# Nanobody replacements against a DUF433 domain-containing protein

Target, a DUF433 domain-containing protein from Anaerolineae: MADQPLTLDLTKYIEKRHFGERPHIRGRRIPVALIADARHKQALDITELMEAYTLTEAEVLAALLYYAENQAEIDRYERAYADASTEDWVAHGDDSFLLR

Starting nanobody, numbered sequentially like the target: QVQLVESGGGLVQAGDSLRLSCAASGRTSIYYVSGWFRQALGKEREFVAVIESYRGSTYYTDSVKGRFTISRDNAKNTVYLQMNSLKPEDTAVYYCARTENYIDSWSELSTEADYWGQGTQVTVSS

This is the structural model for those sequences.
Amino acid sequence: MADQPLTLDLTKYIEKRHFGERPHIRGRRIPVALIADARHKQALDITELMEAYTLTEAEVLAALLYYAENQAEIDRYERAYADASTEDWVAHGDDSFLLR
Amino acid sequence: QVQLVESGGGLVQAGDSLRLSCAASGRTSIYYVSGWFRQALGKEREFVAVIESYRGSTYYTDSVKGRFTISRDNAKNTVYLQMNSLKPEDTAVYYCARTENYIDSWSELSTEADYWGQGTQVTVSS
Repeated sequence: MADQPLTLDLTKYIEKRHFGERPHIRGRRIPVALIADARHKQALDITELMEAYTLTEAEVLAALLYYAENQAEIDRYERAYADASTEDWVAHGDDSFLLR
Repeated sequence: QVQLVESGGGLVQAGDSLRLSCAASGRTSIYYVSGWFRQALGKEREFVAVIESYRGSTYYTDSVKGRFTISRDNAKNTVYLQMNSLKPEDTAVYYCARTENYIDSWSELSTEADYWGQGTQVTVSS
């Protein structure tokens, strides 16, 4: 008995519209990479991410799933953007998240 | 659904300091980009300073670098503009602006802001 492949169409939640190849939440200008950084480097949980960015649980989970499936590509584009940008924001150190 | 209220403006002498506040109320996101613009009589509104809430990153227009500092108080949902060494050329109505979206460049705030305050007058006399 052959299994039918499982697929998930993330275009309901994720699009590439405002940041070139860098994906973001559909209808919001919140990059997947920003959500993934907050989850993995700042250790925000799902509820905290929902509150931080005013996103639904489905939107947060979709962004994290998309990142997990496309991490190398997303990280490469983020590094390329950071390397090309010479008039970037001036950091005041890691004052980190309002949520901490 | 967010309201921004500026305060702290006034009449001061050249060389004085003022601190402007921009209090956000309503249903606010913890992630935001917020900044200050100013408009002198008969001139176009111009960018002054911006802060992004996630990393605390800032950017300033050249004419205020070293004199103005933008900062935030997370507990009060308030963004500040500390203005030191004020000059008559700093005379303007100061507006705060906010988006709860990410922007790649500080220059996008003027077109991407979802909310604007009513403005507060700063007048610097010689």

Every structure and outcome here is a computed prediction, not a laboratory measurement.

## CDR1 and neighbouring loops

Problem: In trial 1, are the binder replacements Y31M and T58M predicted to make it stick better?

Solution: No, predicted binding worsens. Y31 lies against target L34 and Y53 and shares a backbone hydrogen bond with A52, while T58 pairs with the backbone of target V90. The variant cannot be placed reliably. Flexible methionine may be a poor substitute for the ring, though either replacement could be responsible.

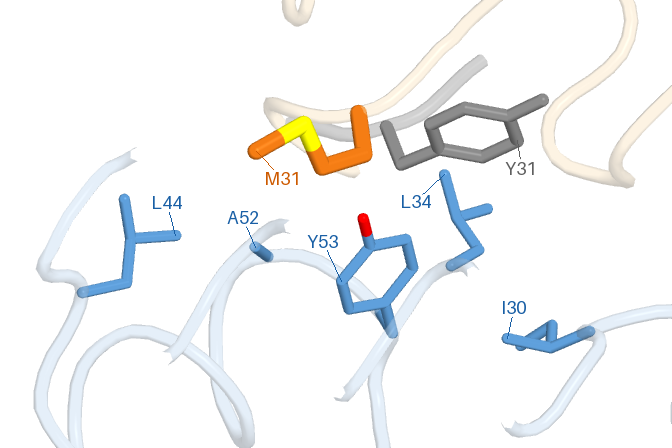
Y31M near target L34, A52 and Y53, with the old side chain gray, the new one orange and target residues blue. Only one of the repeated predictions is pictured each time, with dashes for its possible hydrogen bonds; the discussion ignores those that don't recur across predictions.

Problem: In trial 2, which way would S29Y and I103Q move predicted binding?

Solution: Downward. Binder S29 hydrogen-bonds to the backbone of target A52, and I103 rests on target W89. Tyrosine is much bulkier than serine, and glutamine is a polar partner for an indole ring. Either could hurt, but the new pose is too uncertain to tell.

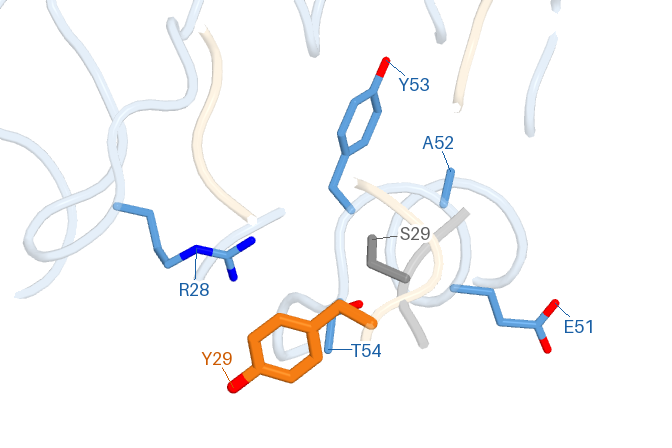
S29Y near target E51, A52, Y53 and T54.

Problem: In trial 3, do Y31W and E112I make a better or worse predicted binder?

Solution: A worse one. Tryptophan enlarges the ring beside target L34 and Y53, and isoleucine cannot reproduce E112's salt bridge to target R29. No dependable pose emerges, so crowding and lost charge both remain possible causes.

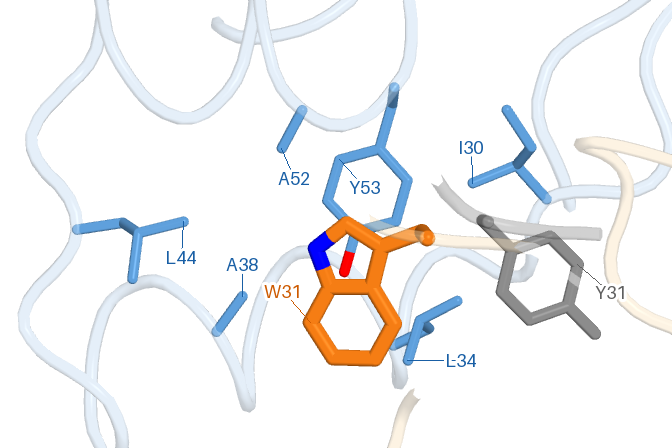
Y31W near target L34, A38, A52 and Y53.

Problem: In trial 4, would I30R and I103L likely compromise the binder's hold?

Solution: Unlikely; the predicted hold tightens, and this becomes the running best. Like isoleucine, binder R30 leans on target A52 and bonds to its backbone, while L103 only grazes target W89. These contacts do not explain the gain.

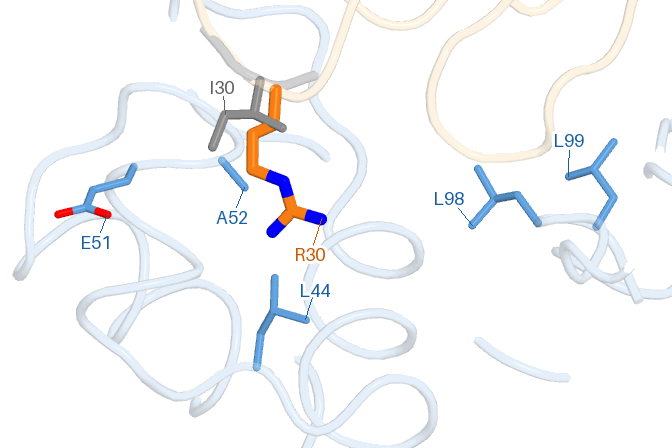
I30R near target E51 and A52.

## CDR3 and CDR2 across the target surface

Problem: In trial 5, do N101Q and Y102N favour or disfavour predicted binding?

Solution: They strongly disfavour it. Binder N101 hydrogen-bonds to target R28 and the R29 backbone, and Y102 nestles among target F19, P31, L34 and L98. The variant has no trustworthy pose. Small, polar asparagine seems ill suited to that hydrophobic patch, although the longer Q101 may contribute.

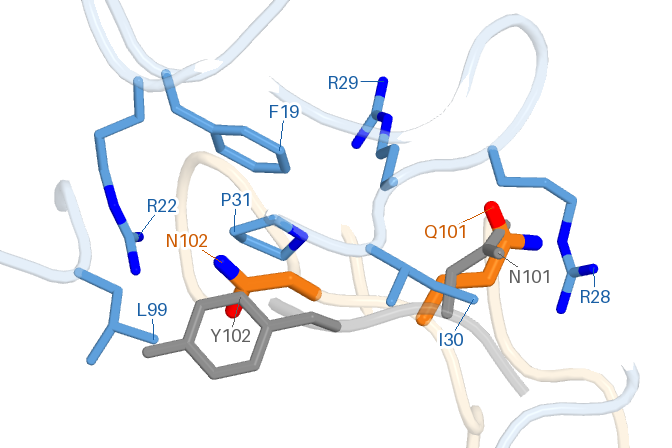
Y102N and N101Q near target F19, R28, R29 and P31.

Problem: True or false: in trial 6, Y31F and G56A would favour predicted binding over the running best.

Solution: False; predicted binding is far worse. Phenylalanine keeps the ring that meets target L34 and Y53 but drops its hydroxyl. Alanine restricts the backbone at G56, which just brushes target H92. Both changes are small, yet the pose becomes uncertain, and the old contacts do not reveal why.

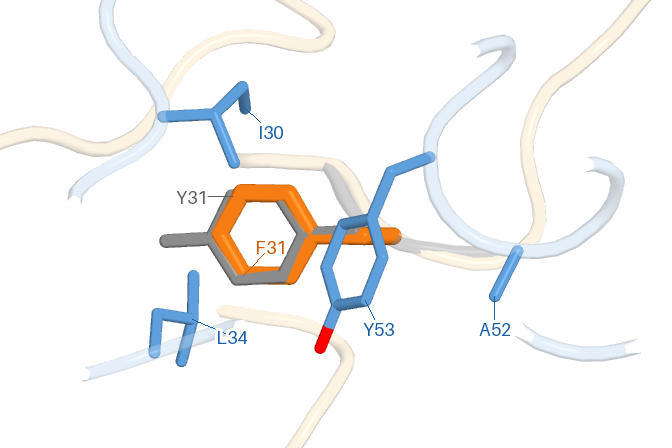
Y31F near target L34, A52 and Y53.

Problem: In trial 7, are V50L and E52T expected to improve binding?

Solution: No, predicted binding falls sharply. Binder V50 and E52 both press against target W89. Lengthening one and shortening the other may spoil the seat for that ring, but there is no reliable model of the new arrangement.

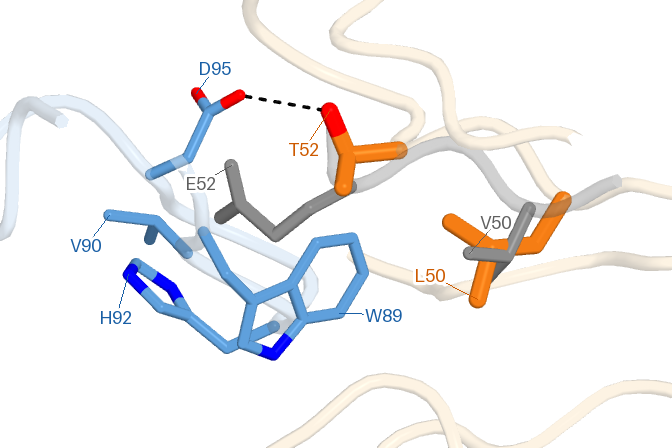
E52T and V50L near target W89, V90 and H92.

Problem: In trial 8, in what direction would G56E and N101D move predicted binding?

Solution: Upward, and both enter the running best. Binder D101 forms a salt bridge with target R28, where asparagine offered a hydrogen bond, and still lies against R29. E56 gives up glycine's faint touch on target H92 and finds no lasting partner. An acid beside two arginines is the likelier source of the gain, though it is not tested alone.

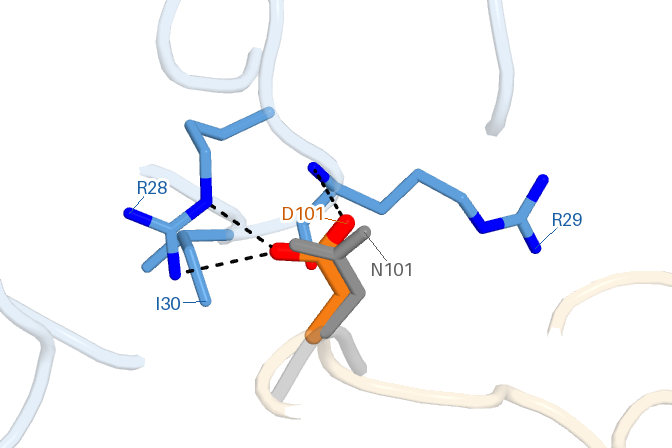
N101D near target R28 and R29.

## The middle of CDR3 and its surroundings

Problem: In trial 9, do Y102N and S105R give a better or worse predicted binder?

Solution: A much worse one. Binder N102 keeps target F19 and the backbone bond to R29, but loses tyrosine's contacts with P31, L34 and L99. R105 turns serine's marginal contact with target D88 into a salt bridge. However, the pose shifts and binder D104 loses its bridge to target R22. The new charge pair apparently cannot repay these losses.

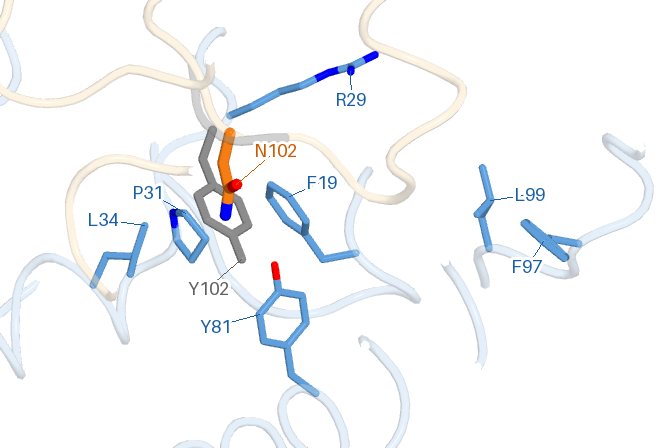
Y102N near target F19, R29, P31 and L34.

Problem: In trial 10, would R30V and Y102W likely weaken the hold?

Solution: Yes, the predicted hold loosens. Binder V30 still touches target A52 but loses the backbone hydrogen bond. W102 retains target F19, P31 and L34 and trades L99 for F97. The missing bond or the larger ring could account for the decline.

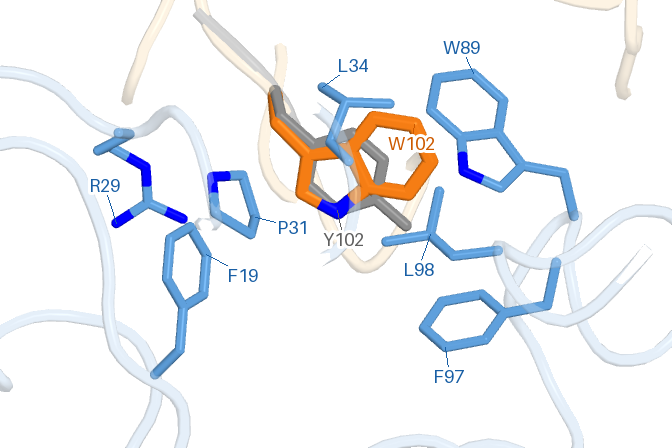
Y102W near target F19, P31, L34 and F97.

Problem: In trial 11, do Y59F and S105K favour or disfavour predicted binding?

Solution: Neither, it seems, so the running best stays. Binder F59 reaches target V90, where tyrosine had no consistent contact. K105 lies against target E87 without a salt bridge, replacing serine's light touch on D88. Binder R55 also loses its hydrogen bond to the target S96 backbone, so small gains and losses may cancel.

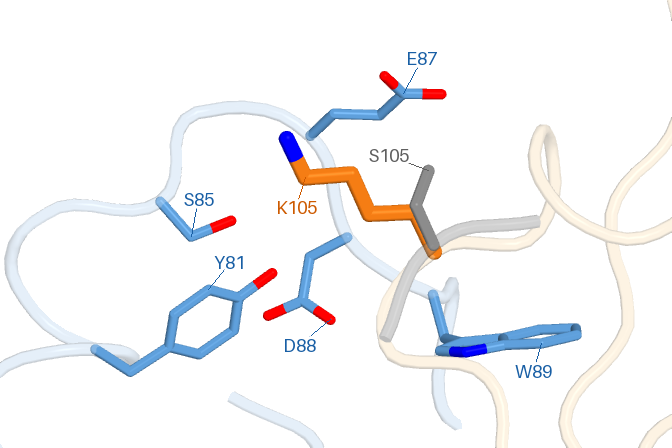
S105K near target E87, D88 and W89.

Problem: True or false: in trial 12, Y102I and L103Y would favour predicted binding.

Solution: False; the prediction is far worse. The pair takes the ring away from target F19, P31, L34 and L99 and puts one at binder position 103, where leucine has no regular partner. No convincing pose results, suggesting that a neighbouring ring cannot stand in for Y102.

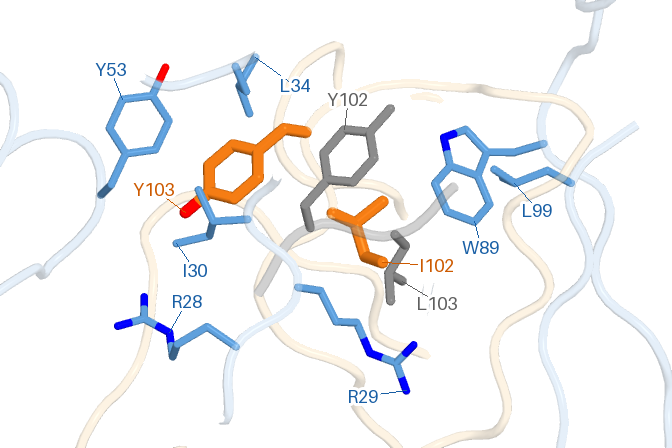
Y102I and L103Y near target R29, L34, W89 and L99.

Problem: In trial 13, do R55Y and Y102F help the binder stick in the prediction?

Solution: No, predicted binding worsens. Binder Y55 stays against target F97 and hydrogen-bonds to D37, but gives up arginine's contacts with S96. F102 keeps target F19, P31, L34 and the R29 backbone, exchanging L99 for L98. With so much preserved, the contacts offer no clear cause.

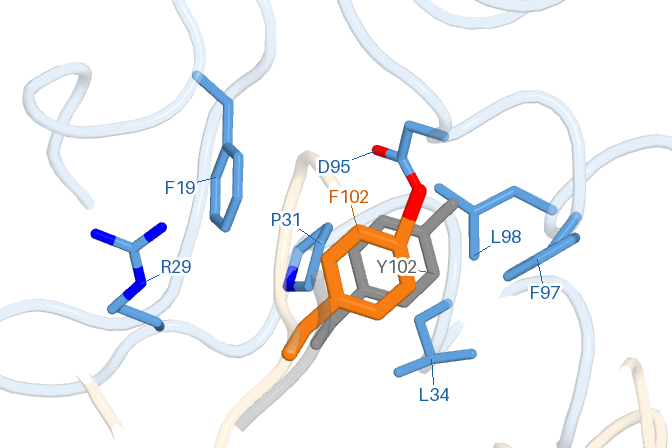
Y102F near target F19, P31, L34 and L98.

## The edges of the interface and the arginine loop

Problem: In trial 14, which way would E52L and S57Y move predicted binding?

Solution: Downward. In the running best, binder E52 has no persistent contact and S57 only skims target S96. Both new side chains reach target W89, but binder Y54 loses target Q42 and R55 loses its bond to S96. Extra bulk beside W89 may displace the rest of CDR2.

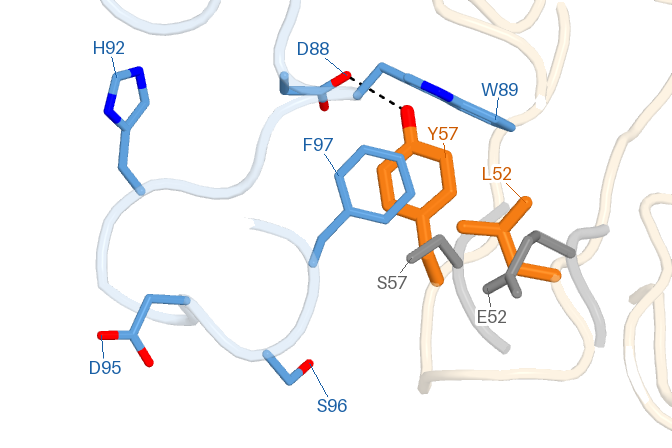
S57Y and E52L near target W89, H92 and S96.

Problem: In trial 15, do S57L and Y102I make a better or worse predicted binder?

Solution: A worse one. Binder L57 swaps a slight contact with target S96 for one with W89. I102 sits against target R29, I30, P31 and L34 but no longer reaches F19 or L99. The pose moves, and binder D104's salt bridge to target R22 breaks. Hydrophobicity without a ring may be insufficient here.

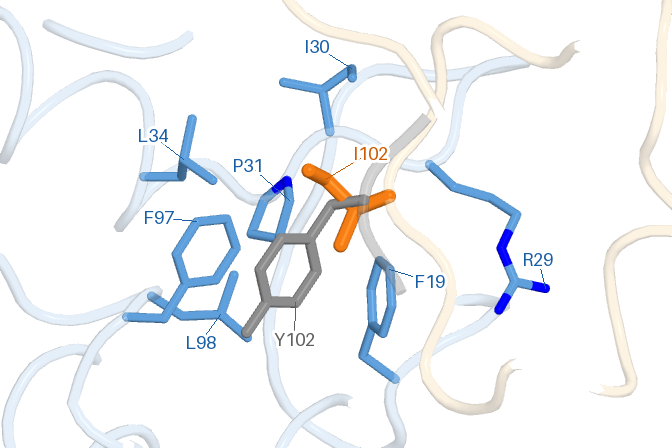
Y102I near target F19, R29, I30, P31 and L34.

Problem: In trial 16, would S29K and Y102F likely compromise the hold?

Solution: Yes, the predicted hold is far weaker. Binder K29 touches target T54 without serine's hydrogen bond and brings positive charge close to target R28. Next door, binder R30 loses its backbone bond to target A52. F102 keeps most of tyrosine's contacts. Since trial 13 also carries Y102F and falls less, repulsion at K29 plausibly adds to the damage.

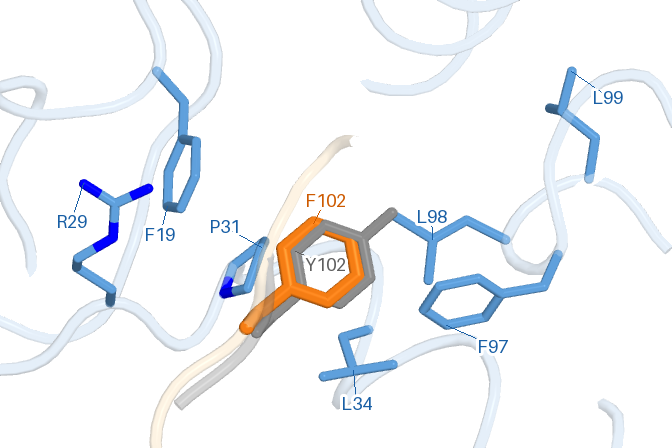
Y102F near target F19, P31, L34, F97 and L98.

Problem: In trial 17, do Y31T and D101N favour or disfavour predicted binding?

Solution: They disfavour it heavily. Threonine removes the ring beside target Y53, and asparagine removes the charge that pairs with target R28. The binder can no longer be positioned with confidence. Earlier designs are well placed with N101, which casts suspicion on Y31T.

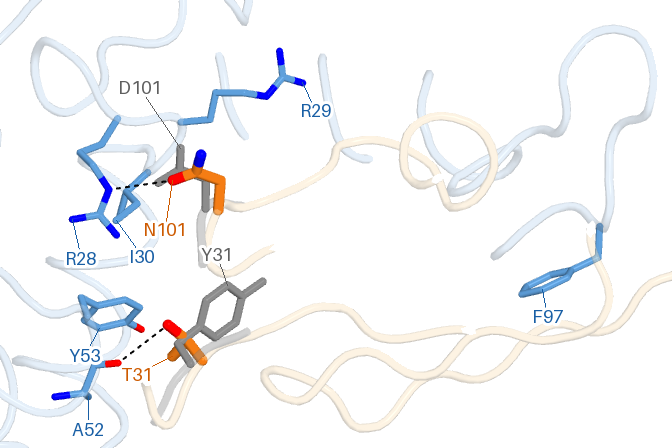
Y31T and D101N near target R28, R29, A52 and Y53.

Problem: True or false: in trial 18, Y59W and D101E would favour predicted binding over the running best.

Solution: True, and both are kept. Binder E101 preserves the salt bridge to target R28 and the contact with R29, while also lying along R28 and hydrogen-bonding to the R29 backbone. W59 lightly touches target D88 and W89, where tyrosine made no regular contact. Binder R55's bond to target S96 is lost. Glutamate's longer reach may explain the gain, though W59 could share the credit.

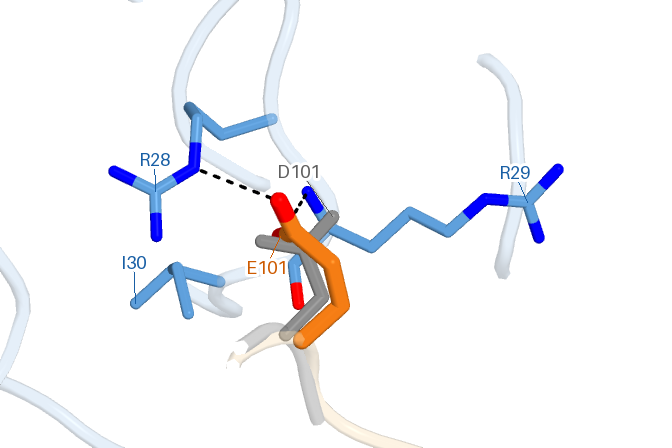
D101E near target R28 and R29.

## The whole interface

The best design comes from trial 18 and carries I30R, G56E, Y59W, N101E and I103L. It is predicted to bind far better than the start, with a confidently modelled interface.

Final sequence: QVQLVESGGGLVQAGDSLRLSCAASGRTSRYYVSGWFRQALGKEREFVAVIESYRESTWYTDSVKGRFTISRDNAKNTVYLQMNSLKPEDTAVYYCARTEEYLDSWSELSTEADYWGQGTQVTVSS

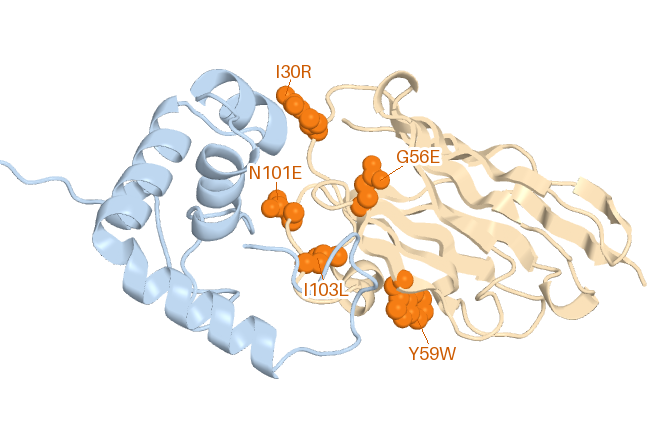
The final complex, with the target pale blue, the binder pale orange and side chains that differ from the start as orange spheres.

Because replacements come in pairs, preferences at single positions are inferences. The predictions favour acidic binder residues facing the target's arginines: position 101, preferably glutamate, at R28, with E112 at R29 and D104 at R22.

They also favour tyrosine at binder position 31, against target L34 and Y53, and at 102, against F19, P31, L34 and L99. Every variant replacing either fares worse, even with another aromatic. Binder Y54, never replaced, covers target L34, D37, A38 and Q42. Backbone bonds link binder R30 and Y31 to target A52, T58 to V90, and Y102 to R29.

Around target W89, the predictions favour retaining binder V50, E52 and S57, alongside W106. They argue against extra bulk at 52 and 57, a large or positive side chain at 29, and new peripheral contacts that come at the expense of the central ones.